Biochemist: The target is a phage protein from Hyphomicrobiales, possibly just one domain of it.

Target sequence: MIEVQRVGEGDPLDFEVVVREGESETRHRVTMSDVKSKQLTAGKHTPERCLEAAFRFLLDREPKESILARFDMSVISRYFPEFEQELPRYLSRL

Starting minibinder: QPRVRFRSPADEIQYLFDRLRFLIENIDEMNSEELTYLIETYPRLVRELRRLGASEEELEEIRRDYIEALRRWASQ

Structure prediction before any mutation:
């Protein structure tokens, strides 16, 4: 289960993401520029949906404990070069 | 949610080596938190590669690249 909450105001956008699996959970602070959000979603989805899709992508590939506790959205492509290519598939399945 | 499925162990081995090579090649751009991610991720991926039957020659080659990359990072 993935919960996304916008925290604070301004640019970059700032979120807390909670990932829960049974009795355990991890919390992540994620930033994303408004421009990057629109680029990643082709303007068709909210930043919150973008983050949910991104975390579903990550959780298919690594345990929640391996996801960085604090990062900007742009970091994902540095660890997973296929991220931007695969993200639309995850957005369509929300 | 479905995890990534591979058509064969060979395809998964290739993906995991590609992940390791990509991370190691980008070490010079990592901050300390990102380096911690690499240090924790490397043994997990190597363990999975061994489980899948990856060649020990390729594993030793990537290990040398990893150690050399860590040395470069430390000298910055």

Structural biologist: All structures here are models, so every effect on binding is a prediction, not a measurement.

Biochemist: What does M30F do in the binder?

Structural biologist: It ranks better and is kept, though the contacts don't explain why. M30, in a loop, only grazes target Y79, and F30 has no steady partner on the target. Binder Y37 even loses its packing against target E62 and S66.

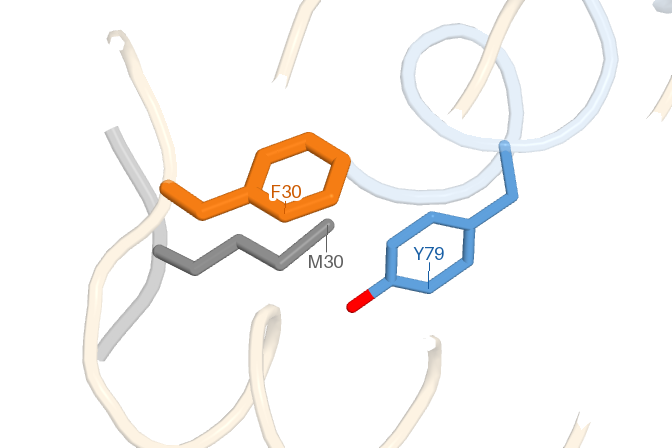
Binder swap M30F near target Y79, with the old side chain gray, the new one orange and target residues blue. Here and below, any dashes link polar atoms that lie close in one sampled model; the description keeps to bonds found in a majority of the models.

Biochemist: With F30 in place, what about F22N, in the first helix?

Structural biologist: Predicted binding is about unchanged, so F22 stays. Its ring packs against target R78, Y79 and P81. Asparagine keeps the P81 contact and hydrogen bonds to the backbone of S77 and R78. Elsewhere, binder R19 bonds to the Y79 backbone, N26 packs against R78, and E29 forms a salt bridge with R78. These gains may offset the missing ring.

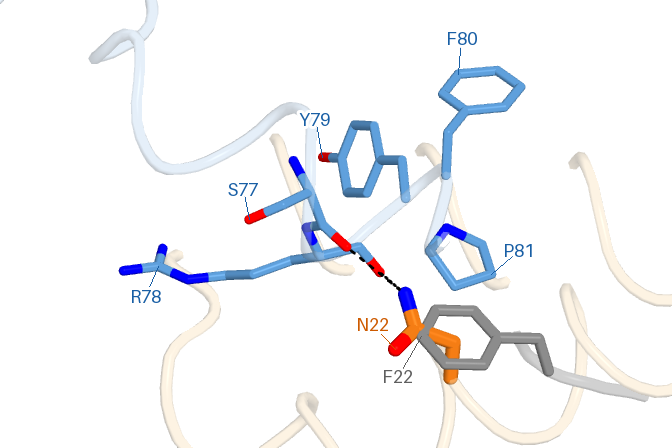
F22N beside target S77, R78, Y79, F80 and P81.

Biochemist: And P2H, R19F and E34F together?

Structural biologist: That variant ranks far worse and is dropped. Beforehand, binder P2 brushes target D60, R19 lies against F80, and E34, in the second helix, pairs with R78 and packs on Y79. Afterward, the model cannot place the binder reliably. Phenylalanine cannot make that salt bridge, but no single swap can be blamed.

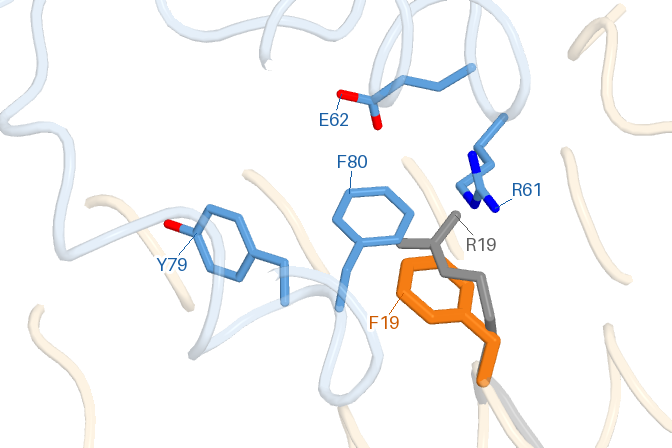
R19F laid onto the earlier design's pose, with target R61, E62, Y79 and F80.

Biochemist: How about P2S, N26F and E34Q?

Structural biologist: These are predicted to stabilize the complex, and all are carried forward. Binder S2 skims target D60 as proline did. N26 has no steady contact, whereas F26 packs against R78, plausibly because an aromatic face suits arginine's flat, charged end. Q34 gives up the salt bridge and only lightly touches L68, V75, R78 and Y79, but binder E29 now pairs with R78. R19 gains a hydrogen bond to the Y79 backbone, while F22 loses its Y79 contact. The credit belongs to the group.

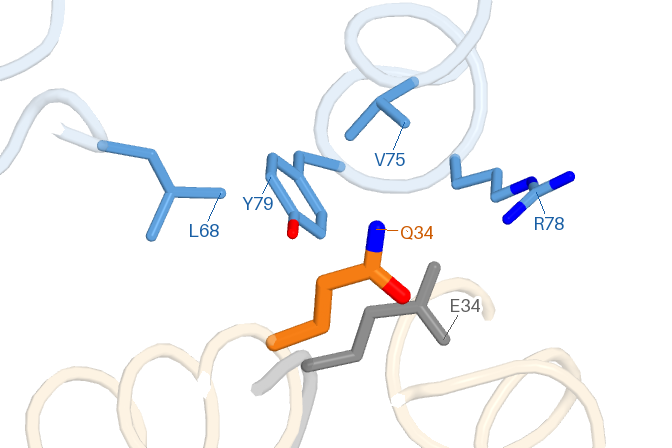
E34Q among target L68, V75, R78 and Y79.

Biochemist: What happens with D18R, in the first helix?

Structural biologist: Predicted binding is greatly reduced, and the swap is set aside. Binder D18 has no steady target contact, and the arginine variant has no trustworthy pose, so contacts cannot explain this.

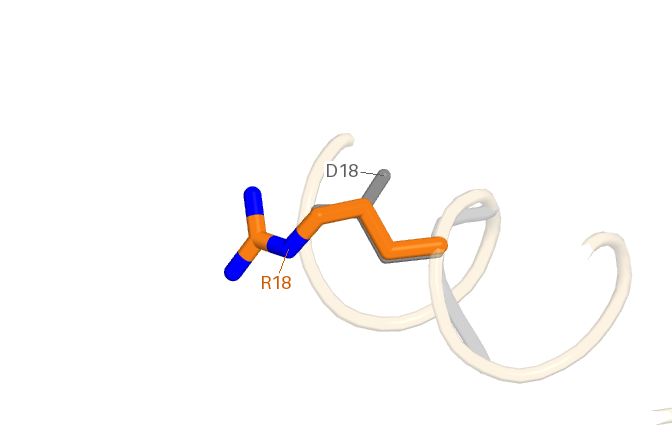
D18R laid onto the earlier design's pose, with no target residue close enough to draw.

Biochemist: Suppose D18R comes with R3K and V4L?

Structural biologist: This variant also ranks far below the best design so far. In the binder's opening loop, R3 grazes target D60, and V4 packs against D60 and R61. With the swaps, placement is again uncertain. D18R alone already does that, so we learn little about its companions.

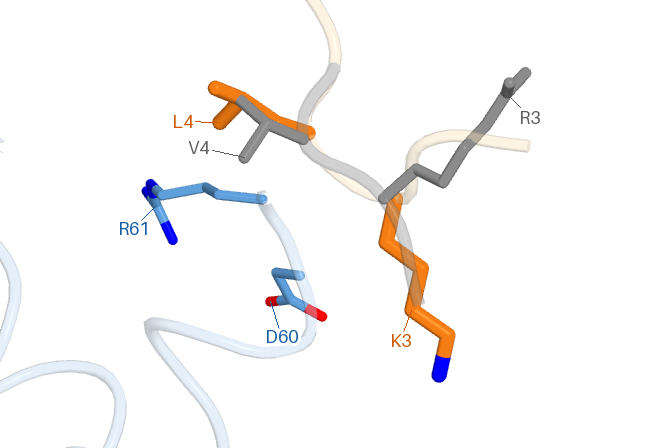
V4L and R3K laid onto the earlier design's pose, near target D60 and R61.

Biochemist: And R3K and D18R with F22T?

Structural biologist: Predicted binding improves, making this the best design so far. Binder K3 packs against target D60, and their backbones hydrogen bond. R18 now rests on P81. T22 keeps R78 and P81 but gives up the contacts F22 had with S77 and F80, and Q34 settles against Y79. Perhaps shrinking residue 22 makes room for arginine a helical turn away, although neither R3K nor F22T is tested alone.

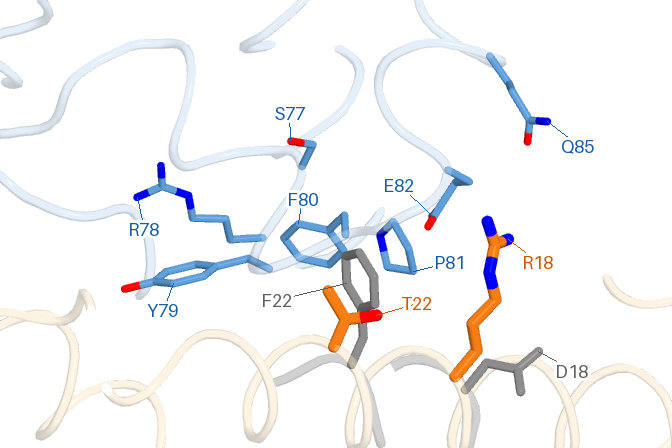
F22T and D18R beside target S77, R78, Y79, F80, P81, E82 and Q85.

Biochemist: From there, what do L23M and L38F do?

Structural biologist: The pair ranks better, and both stay. Binder residue 23, in the first helix, packs against target Y79 before and after, though flexible methionine may fit the ring more closely. Residue 38, in the second helix, has no steady target contact in either form. This variant cannot separate their effects.

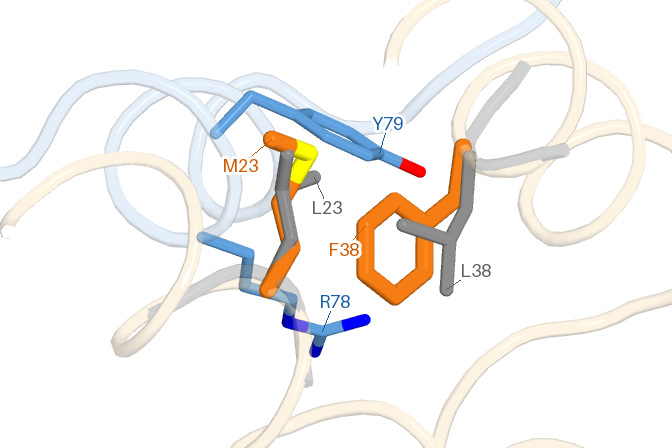
L23M and L38F, with target R78 and Y79.

Biochemist: What about V4L by itself?

Structural biologist: It is predicted to destabilize the complex severely, so valine stays. Binder V4 packs against target R61, while the leucine variant finds no convincing pose. Both are hydrophobic, which suggests that valine's smaller size or its branching near the backbone matters.

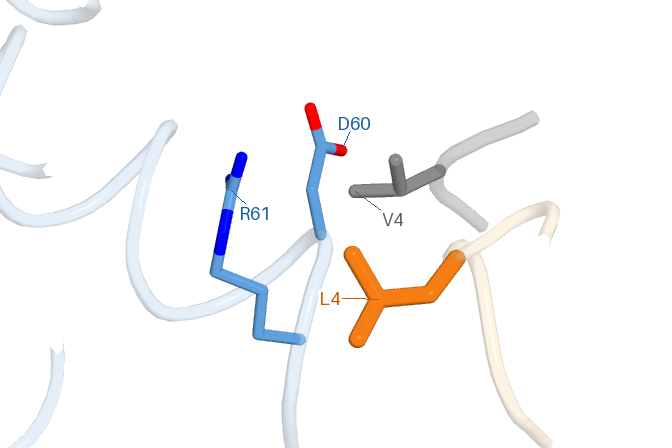
V4L near target D60 and R61.

Biochemist: And N31D, in the loop before the second helix?

Structural biologist: It ranks about the same and is not adopted. Neither side chain steadily touches the target, so the added charge apparently has little to act on.

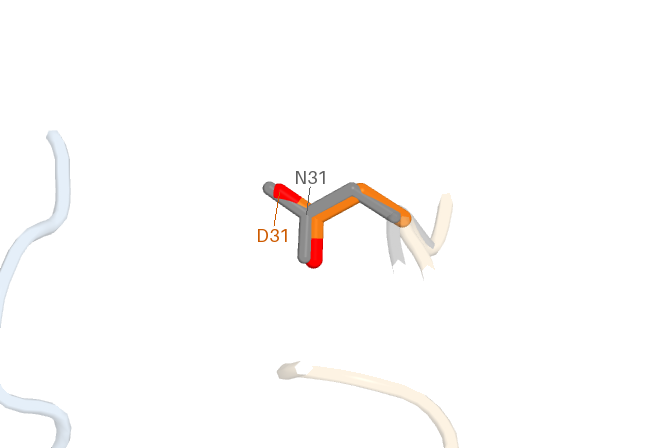
N31D, with no target residue near enough to draw.

Biochemist: What if M23L puts the leucine back?

Structural biologist: Predicted binding is sharply reduced, so M23 remains. Methionine packs against target Y79, but the restored leucine makes no steady contact. Binder F30, by now resting on Y79, loses that contact, and Y37 loses its packing against E62. Leucine did reach Y79 in earlier designs, so the preference for methionine may depend on its surroundings, including F38.

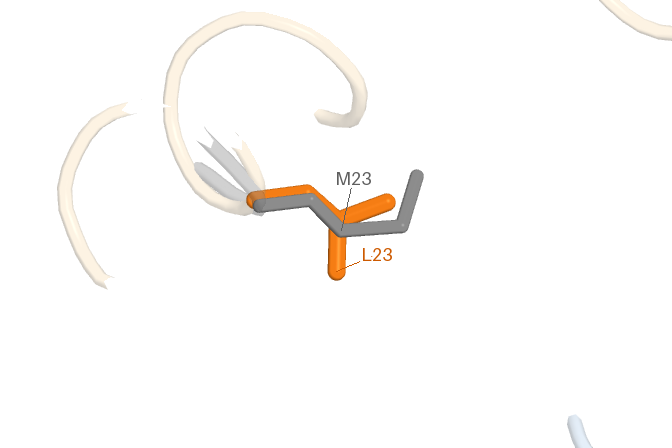
M23L with the old binder laid onto the new pose and no target residue close enough to draw.

Biochemist: How does N31D fare alongside E56R and A69I?

Structural biologist: Predicted binding hardly moves, and none is kept. Binder residues 56 and 69 lie in the third helix and, like 31, have no steady target contact before or after.

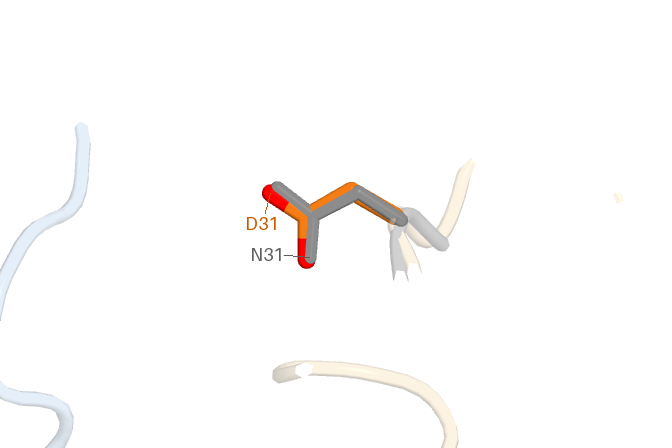
N31D in this combined variant, with no target residue within drawing range.

Biochemist: And P9R, at the start of the first helix?

Structural biologist: The ranking is essentially level, so P9 stays. Neither proline nor arginine engages the target steadily, which fits the lack of effect.

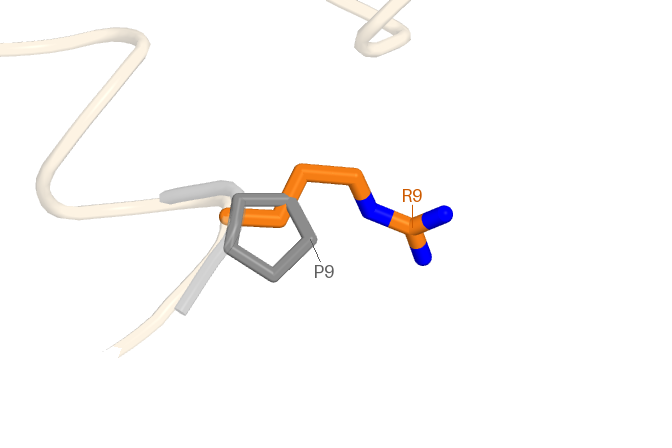
P9R, with no target residue near enough to show.

Biochemist: What does W73Y do, in the third helix?

Structural biologist: It ranks much worse and is discarded. Binder W73 has no steady target contact, yet the tyrosine variant cannot be placed with confidence. The larger ring might support the binder's own fold, but the interface offers no explanation.

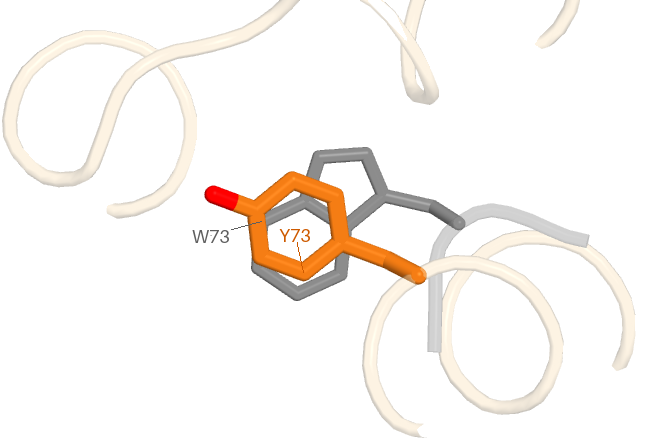
W73Y, with no target residue close enough to draw.

Biochemist: What about S55D with S75A?

Structural biologist: Predicted binding is about unchanged, and both serines stay. Binder position 55, in a loop, and 75, in the third helix, lack steady target contacts either way. Y37 gains packing against target L68, without evident benefit.

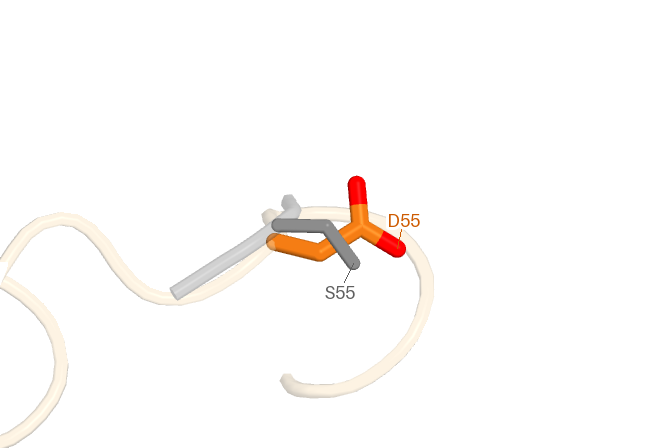
S55D, with no target residue in drawing range.

Biochemist: And E29M, at the end of the first helix?

Structural biologist: That swap is predicted to destabilize the complex strongly, so it is dropped. Binder E29 forms a salt bridge with target R78, and the methionine variant has no reliable pose. Methionine is similar in length but uncharged, so the lost charge pairing is a likely cause.

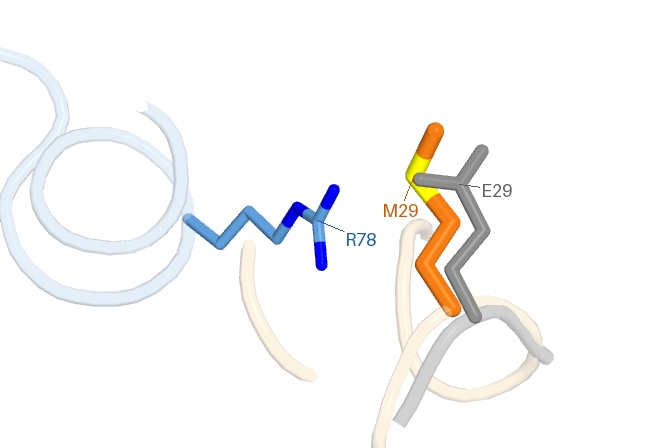
E29M laid onto the earlier design's pose, beside target R78.

Biochemist: What comes of Q1G, at the binder's tip?

Structural biologist: It ranks much the same, and Q1 stays. Glutamine brushes target D60, E62 and P63, while glycine has no steady contact. Those light touches seem dispensable.

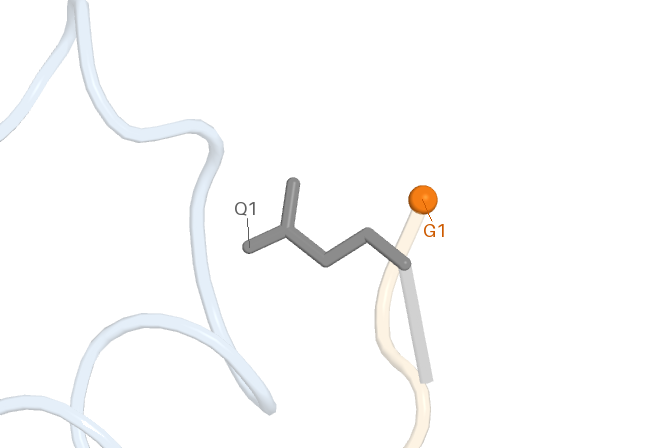
Q1G with the old binder laid onto the new pose and no target residue near enough to draw.

Biochemist: And R7K, in the opening loop?

Structural biologist: Predicted binding is effectively unchanged, so R7 is retained. The swap keeps the positive charge, and neither side chain has a steady target partner.

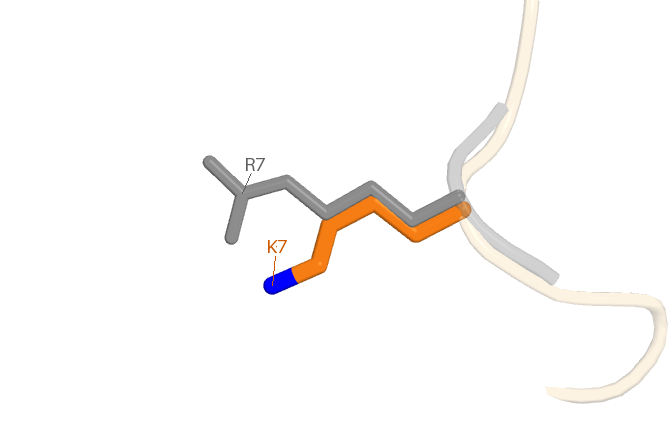
R7K, with no target residue close enough to show.

Biochemist: How do A54G and D65A fare together?

Structural biologist: They rank far worse, and neither is kept. Binder A54, in a loop, and D65, in the third helix, make no steady target contact, yet the variant's pose is uncertain. The contacts don't account for this or show which swap is responsible.

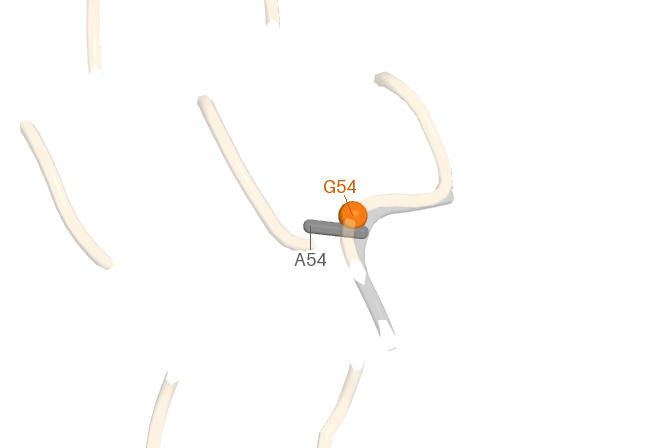
A54G laid onto the earlier design's pose, with no target residue near enough to draw.

Biochemist: Which design is best overall?

Structural biologist: The one carrying P2S, R3K, D18R, F22T, L23M, N26F, M30F, E34Q and L38F. It ranks far better than the start, and its interface is predicted with confidence.

Final sequence: QSKVRFRSPADEIQYLFRRLRTMIEFIDEFNSEQLTYFIETYPRLVRELRRLGASEEELEEIRRDYIEALRRWASQ

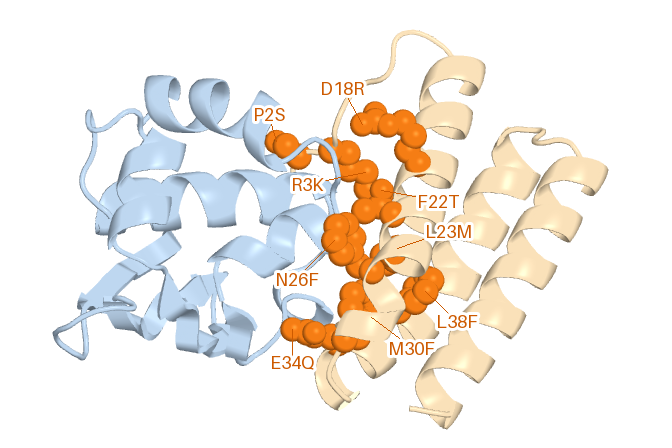
The whole final complex, with the target pale blue, the binder pale orange and side chains that differ from the start as orange spheres.

Biochemist: So what does this target want from a binder?

Structural biologist: The predictions favor a close fit around target R78 through E82. For R78, they favor an acidic side chain at binder position 29, with packing from T22 and the aromatic F26 and F30. Target Y79 is surrounded by binder M23, F30, Q34 and Y37, with methionine preferred to leucine at 23 in this setting. Binder R19 hydrogen bonds to the Y79 backbone and packs against F80, while R18 and T22 cover P81.

Around that center, the models favor a compact valine at binder position 4 against target R61. They also retain tyrosines that both pack and hydrogen bond, Y15 with target E82 and Y37 with E62. Y37 additionally rests on S66, and binder E33 on L68.

The predictions argue against leucine at 4, losing the charge at 29, and arginine at 18 without accompanying swaps such as R3K and F22T. They also disfavor the combination of P2H, R19F and E34F. Away from the interface, many swaps make little difference, but the predictions favor keeping W73 and avoiding A54G with D65A, so a residue without target contacts is not necessarily free to change.